# Sixteen variants of a nanobody against an EthD domain-containing protein

The target is an EthD domain-containing protein from leotiomyceta, and the binder is a nanobody.

Target sequence: MPSYVTVVYPQGAKFNKDYYKSTHMPLVEAKWKQYGLKSWKVLYLPDDAPYTVEAILEFDNIGEFQTAASSPEAKEVLGDIENFSDKQPVIIAGDVAYSG

Starting nanobody, numbered sequentially along the chain: QVQLQESGGGLVQAGGSLRLSCAASGRTFSIIIMGWFRQAPGKEREFVAAVLVGDGRTYNADSVKGRFTISRDNAKNTVSLQMNSLKPEDTAVYYCAAGLFVTRRGDLYQYWGQGTQVTVSS

Backbone model:
Amino acid sequence: MPSYVTVVYPQGAKFNKDYYKSTHMPLVEAKWKQYGLKSWKVLYLPDDAPYTVEAILEFDNIGEFQTAASSPEAKEVLGDIENFSDKQPVIIAGDVAYSG
Amino acid sequence: QVQLQESGGGLVQAGGSLRLSCAASGRTFSIIIMGWFRQAPGKEREFVAAVLVGDGRTYNADSVKGRFTISRDNAKNTVSLQMNSLKPEDTAVYYCAAGLFVTRRGDLYQYWGQGTQVTVSS
């Protein structure tokens, strides 16, 4: 069963969208593909939402994300956040329970 | 790359209060959640409370709801646990922990302090 990781950055963050697209997300893919990152999508959220940017990452299972998050490469991925956002995200993850 | 140091433990009478602090140093911007766990002798480590760095939301274990309050000082990367109405069953080593995503599972937290003893006498 696939797992999804939701990464949301608070509304009001000083967020560099160009860096996120051109640099951060390619870094995430390069560093976490070895741990089963299958795909990702980025959403720009409406101004009245509590978050401004959302990334959705697909892994084969929650264990693969847990491994990626515990890896030496996670330091690089999460350490890059300060280069595009002045606020840390909320990161939540779960296995798909059912789908339609 | 992240070091956690607890302080504030000690001996306190039942019904009393104690405030634990945890200072984080190193690459702290990578931390997504900070929390407190505790372990009494002969028991498994259990979740006490956590705060989400990104939005400040807090969570408490049911056993401490209404008595313990977790807070975070963003400027100093310090997390505190205010413990009120202490009971003998709160006696434990309290550990500060930091993680890279939201969870209550201790085995998924990446960084741990060395622990501070809290002893509640009757």

The structures here are computed, not measured, and so are the changes in binding, which reflect how a structure prediction model rates each variant's interface.

## F to L at position 29

Q: I need a binder at least as good as the parent, here the starting nanobody. Does the variant with F to L at position 29, in CDR1, clear that bar?

A: No, it is predicted to fall short, so the parent stays. In the parent, F29 lies against the target's I81, E82, D86, K87 and Q88. L29 keeps only marginal contact with L78 and Q88. Further off, the binder's L108 loses its contact with Q66, and Q110 loses its hydrogen bond to S70. A likely reason is that leucine is smaller than phenylalanine and has no aromatic ring, so it covers less of this patch.

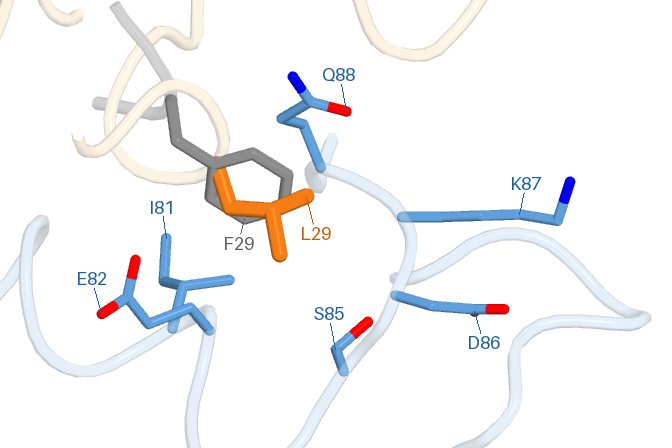
Position 29 with F changed to L, beside target residues I81, E82, S85, D86, K87 and Q88; the old side chain is gray, the new one orange and the target blue. The close-ups each come from a single predicted structure, whose polar contacts are dashed; the text goes by what most predictions agree on, which may be fewer bonds.

## F to V at position 29, V to T at position 53, L to T at position 108

Q: Does binding survive three substitutions at once: F to V at position 29 (CDR1), V to T at position 53 (CDR2) and L to T at position 108 (CDR3)?

A: No, the model expects it to weaken greatly, and the parent is unchanged. Before the substitutions, F29 covers the I81 to Q88 stretch, V53 rests on Q88, and L108 rests on Q66. Afterward the model cannot place the variant reliably, so there are no new contacts to read. Two of the three positions lose hydrophobic bulk, which may contribute, but the variant does not show which substitution matters most.

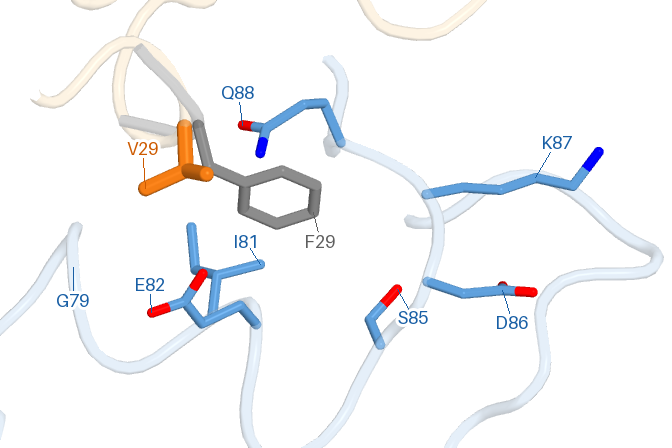
F to V at position 29, near target residues G79, I81, E82, S85, D86, K87 and Q88.

## I to Q at position 32

Q: Would I to Q at position 32, in CDR1, make the binder better?

A: Probably not; it looks much worse, and the parent carries on. I32 sits against the target's P89 and I91, a hydrophobic spot. With Q32, the model finds no placement it trusts. The likely problem is polarity: glutamine's amide prefers water or a hydrogen-bonding partner, and P89 and I91 have greasy side chains that offer neither.

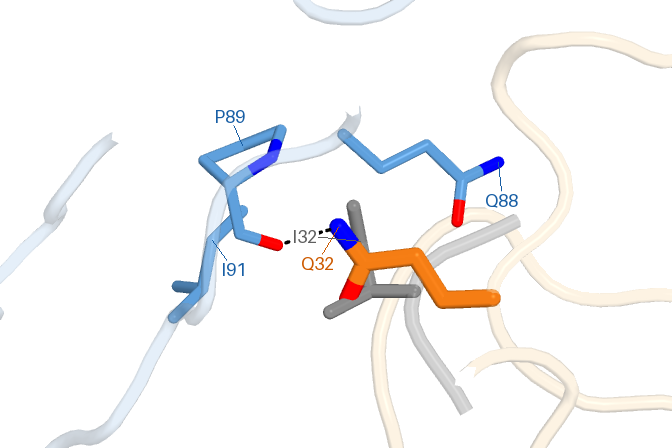
I to Q at position 32, near target residues Q88, P89 and I91.

## V to A at position 53, L to S at position 100, R to S at position 105

Q: Does the variant with V to A at position 53 (CDR2), L to S at position 100 (CDR3) and R to S at position 105 (CDR3) bind the target more tightly than the parent?

A: No; predicted binding is far weaker, and the parent holds. V53 touches Q88, L100 nestles against L78 on a target helix, and R105 only grazes Q66. None of the replacements has a dependable position in the model. All three side chains shrink, so lost contact area is a reasonable suspect, though the blame cannot be divided among them.

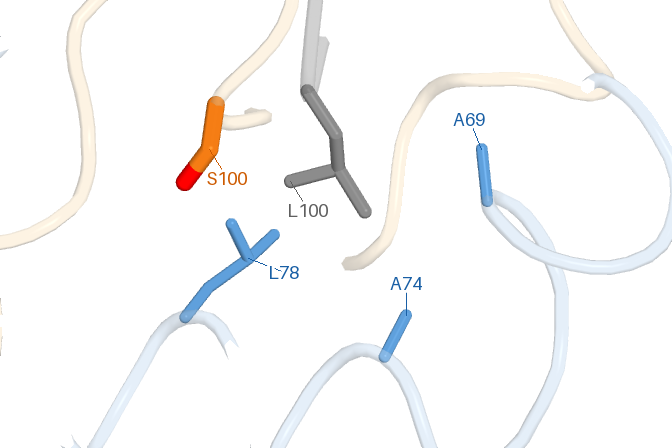
L to S at position 100, near target residues A69, A74 and L78.

## F to L at position 29, V to T at position 53, L to Y at position 100

Q: How do F to L at position 29, V to T at position 53 and L to Y at position 100, made together, change affinity for the target?

A: They probably raise it, so this variant becomes the parent and all three substitutions carry forward. L29 now rests on E82, D86, K87 and Q88, giving up only I81. T53 keeps V53's contact with Q88. Y100 reaches A74 and K75 as well as the L78 that L100 already touched. Elsewhere, R27 gains contact with G79 and the backbone of T28 hydrogen-bonds to Q88, while D55 loses its hydrogen bond to Y51 and Q110 its bond to S70. Since F to L at position 29 looked worse alone, the gain more likely comes from the other two or from the combination. Tyrosine's larger aromatic side chain fits the wider contact at position 100.

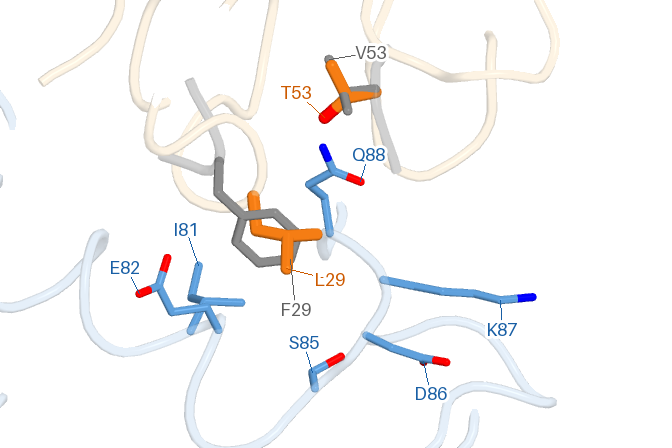
F to L at position 29 and V to T at position 53, near target residues I81, E82, S85, D86, K87 and Q88.

## L to S at position 29

Q: Would the variant with L to S at position 29 bind the target less well than the new parent?

A: Yes, far less well by prediction, so the parent keeps its L29. That leucine lies along E82, D86, K87 and Q88. S29 gets no reliable placement. Serine is small and polar, so it probably offers too little surface to replace the leucine's contacts.

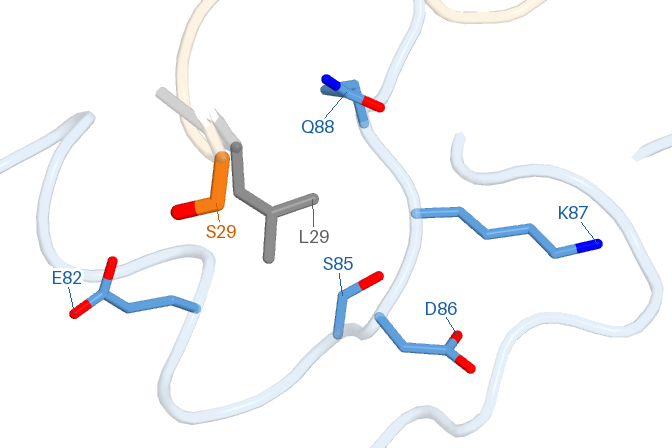
L to S at position 29, with the variant laid onto the earlier design's pose, near target residues E82, S85, D86, K87 and Q88.

## L to F at position 29

Q: I need a binder that at least equals the parent. Does the variant with L to F at position 29 do so?

A: Yes, and it is predicted to surpass it. It becomes the parent, with the starting F29 restored and T53 and Y100 retained. F29 touches I81, E82, S85, D86, K87 and Q88, two more residues than L29 did. The backbone of I31 gains a hydrogen bond to Q88, while T28's backbone bond to Q88 and R27's packing against G79 disappear. This substitution stands alone, so the gain belongs to it, and the larger aromatic side chain is the likely reason.

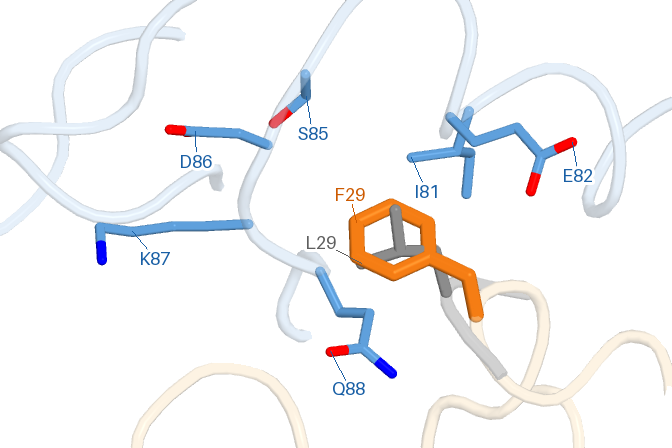
L to F at position 29, near target residues I81, E82, S85, D86, K87 and Q88.

## L to K at position 52

Q: Does binding survive L to K at position 52, in CDR2?

A: No, it is predicted to weaken severely, and L52 stays in the parent. L52 makes only slight contact with V90, and K52 has no placement the model trusts. So light a contact does not fully explain so large a drop. One plausible factor is the positive charge, which is poorly suited to a hydrophobic neighbor such as V90.

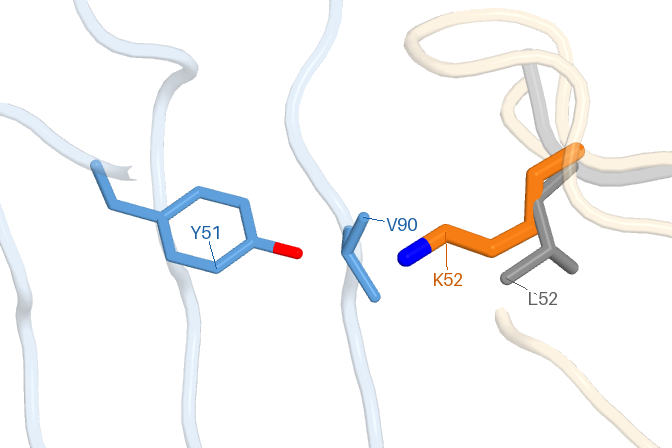
L to K at position 52, with the variant laid onto the earlier design's pose, near target residues Y51 and V90.

## D to S at position 55

Q: Would D to S at position 55, in CDR2, make the binder better?

A: Probably not; it looks far worse, and the parent keeps D55. The aspartate hydrogen-bonds to the target's Y51 and also rests against V90. Neither contact can be read with S55, because the model does not settle on a pose. Serine is shorter and uncharged, so it is probably a poor stand-in for a side chain that bonds to Y51.

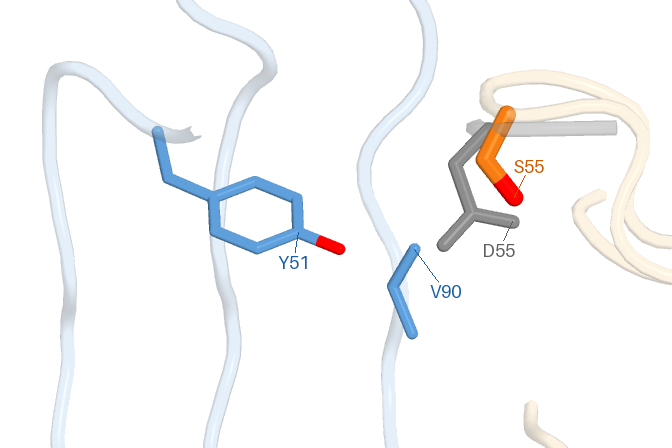
D to S at position 55, with the variant laid onto the earlier design's pose, near target residues Y51 and V90.

## G to L at position 54, D to N at position 55, Y to V at position 100

Q: With G to L at position 54 (CDR2), D to N at position 55 (CDR2) and Y to V at position 100 (CDR3), does the variant bind more tightly than the parent?

A: No; the model predicts much weaker binding, and none of the three is kept. G54 passes close to P10, Q88, P89 and V90, D55 bonds to Y51, and Y100 covers A74, K75 and L78. The variant has no trustworthy pose. The substitutions add bulk at 54, remove a charge at 55 and remove an aromatic ring at 100. Any of these could hurt, and the variant cannot separate them.

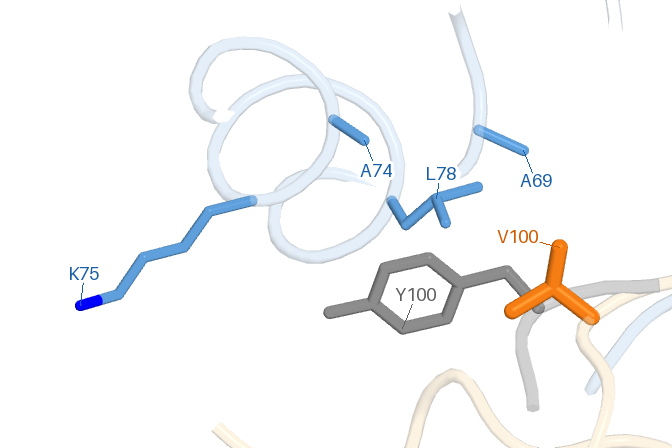
Y to V at position 100, near target residues A69, A74, K75 and L78.

## I to F at position 32, T to V at position 53, V to L at position 102

Q: How do I to F at position 32 (CDR1), T to V at position 53 (CDR2) and V to L at position 102 (CDR3) together change affinity?

A: They probably lower it sharply, and the parent stands. I32 sits on L78, P89 and I91, and T53 on Q88. V102 pairs backbone to backbone with I91 and touches I92. The variant's contacts cannot be read with confidence. F32 and L102 are both larger than the residues they replace, so crowding is possible, but the three effects remain tangled.

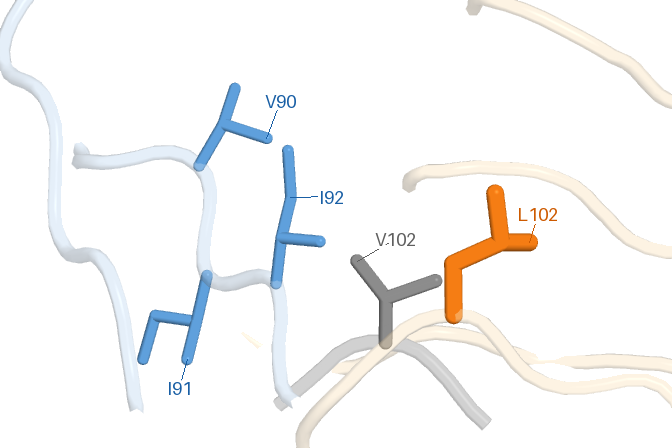
V to L at position 102, near target residues V90, I91 and I92.

## R to S at position 27, D to E at position 55, Y to F at position 111

Q: Would the variant with R to S at position 27 (CDR1), D to E at position 55 (CDR2) and Y to F at position 111 (CDR3) bind the target less well than the parent?

A: Yes, far less well by prediction, so the parent is unchanged. R27 forms a salt bridge with E82, and its side chain hydrogen-bonds to the backbone of G79; S27 holds no lasting contact. E55 still touches V90 but loses the bond to Y51. Position 111 grazes K75 before and after. T53 trades its packing on Q88 for a hydrogen bond to it, F29 loses S85, and I32 loses L78. Losing the arginine's charge probably matters, though its share cannot be isolated.

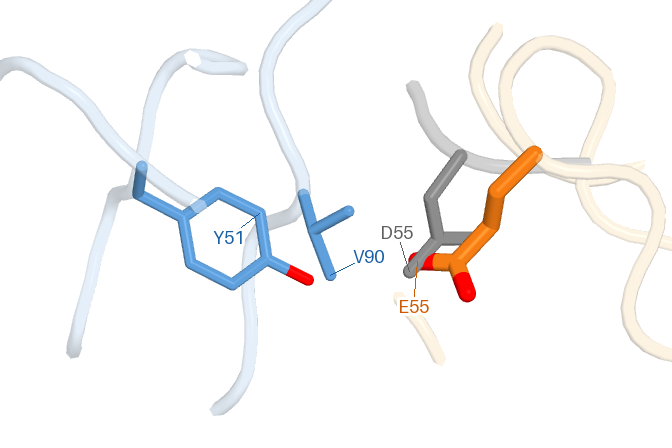
D to E at position 55, near target residues Y51 and V90.

## S to F at position 30

Q: I need a binder no worse than the parent. Does the variant with S to F at position 30, in CDR1, qualify?

A: No, it is predicted to fall short, and S30 stays. F30 keeps S30's contact with L78 and adds G79. Its neighbors pay for that: F29 loses S85, I31 loses its backbone hydrogen bond to Q88, and I32 loses L78. The bulky ring probably disturbs the rest of CDR1.

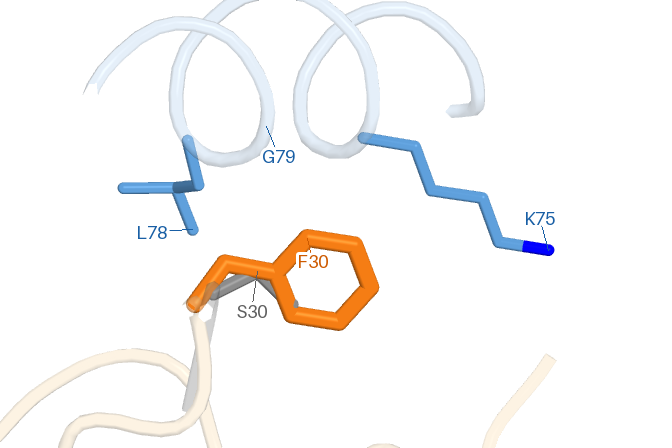
S to F at position 30, near target residues K75, L78 and G79.

## V to L at position 102, R to K at position 105, Y to L at position 111

Q: Does binding survive V to L at position 102, R to K at position 105 and Y to L at position 111, all in CDR3?

A: No, it is expected to weaken greatly, and the parent remains. The whole pose shifts. V102 gives up its backbone pairing with I91 and its contact with I92, while R105 and Y111 lose their light touches on Q66 and K75. None of the new residues holds a steady contact, and R27's bond to the backbone of G79 goes too. V102 had the most to lose, but the variant does not prove it is the cause.

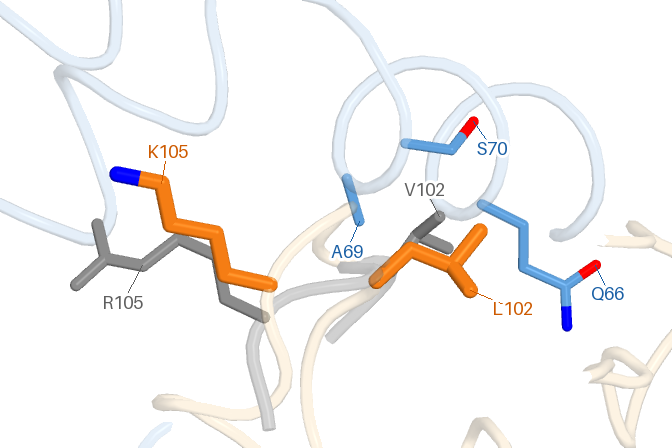
V to L at position 102 and R to K at position 105, with the old binder laid onto the new pose, near target residues Q66, A69 and S70.

## R to K at position 105

Q: Would R to K at position 105, on its own, make the binder better?

A: Probably not; predicted binding looks unchanged, and the parent keeps R105. The arginine only brushes Q66, and K105 has no steady contact at all. Both side chains are positively charged and little was at stake here, which probably explains the small effect. It also suggests that the previous variant's trouble lies mainly with position 102, position 111 or the combination.

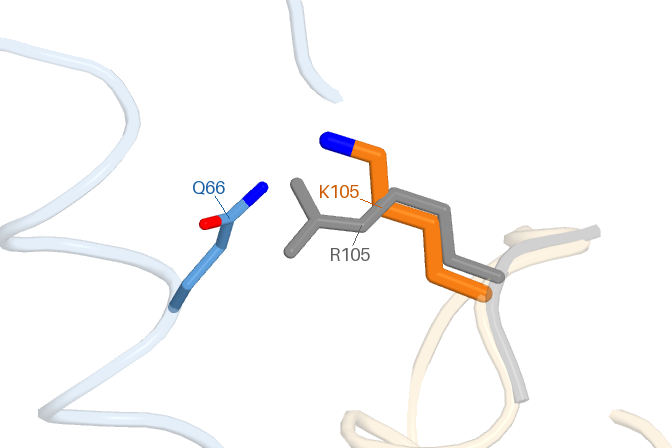
R to K at position 105, near target residue Q66.

## F to I at position 29

Q: Does the variant with F to I at position 29 bind the target more tightly than the parent?

A: No; predicted binding is far weaker, and F29 stays. I29 still touches I81, E82 and Q88 but loses S85, D86 and K87. R27 gains packing against G79, while I31 loses its backbone hydrogen bond to Q88. Isoleucine is hydrophobic too, so greasiness alone does not seem to be enough; the size and aromatic ring of phenylalanine probably matter.

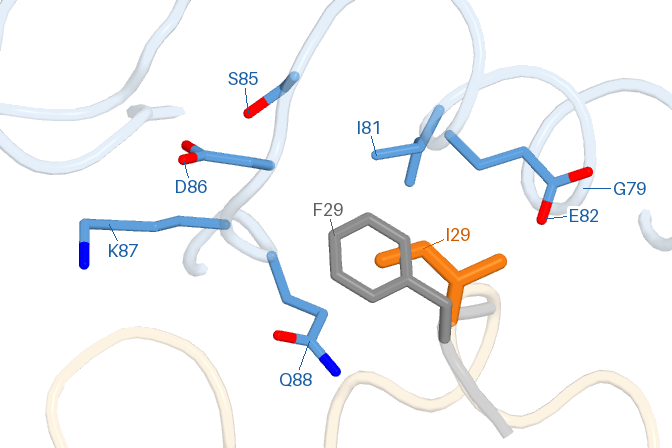
F to I at position 29, near target residues G79, I81, E82, S85, D86, K87 and Q88.

## The final design

The best design is the parent that emerged when F29 was restored. It differs from the starting nanobody at two positions, T53 and Y100, and its predicted binding is far better.

Final nanobody sequence: QVQLQESGGGLVQAGGSLRLSCAASGRTFSIIIMGWFRQAPGKEREFVAAVLTGDGRTYNADSVKGRFTISRDNAKNTVSLQMNSLKPEDTAVYYCAAGYFVTRRGDLYQYWGQGTQVTVSS

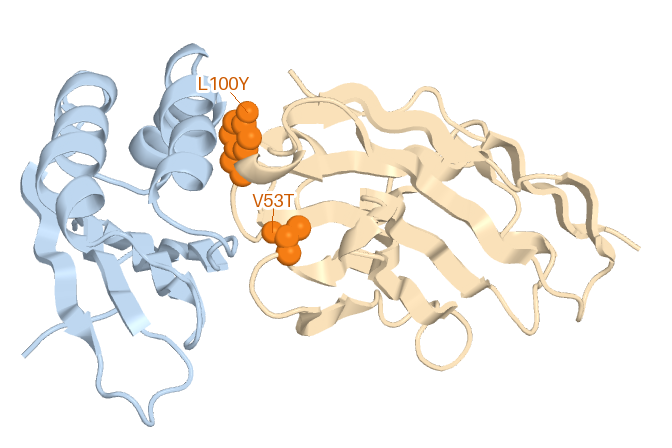
The whole final complex, with the target in pale blue, the binder in pale orange and the side chains that differ from the start as orange spheres.

## What this target wants from a binder

The predictions favor a large aromatic side chain at position 29, where F covers the target's I81 to Q88 stretch. L and I look worse in direct comparison, and S looks much worse even than L. Next to it, position 30 favors a small residue such as S, and position 32 a hydrophobic one: I suits L78, P89 and I91, while Q does not.

In CDR2, position 55 favors D, which can bond to Y51. S fails alone, and N and E appear only in losing combinations. L is also clearly preferred to K at position 52.

In CDR3, Y at position 100 looks well suited to A74, K75 and L78, and T at position 53 in CDR2 sits comfortably on Q88. These two arrived together, so their separate shares are unknown. V102 pairs with I91, and both variants carrying L there do badly, though always alongside other substitutions. R27, with its salt bridge to E82, is likewise worth keeping on present evidence. Position 105 tolerates a swap from R to K.

What to avoid, then, is polar or charged side chains against the hydrophobic patches, extra bulk at position 30, and trimming F29.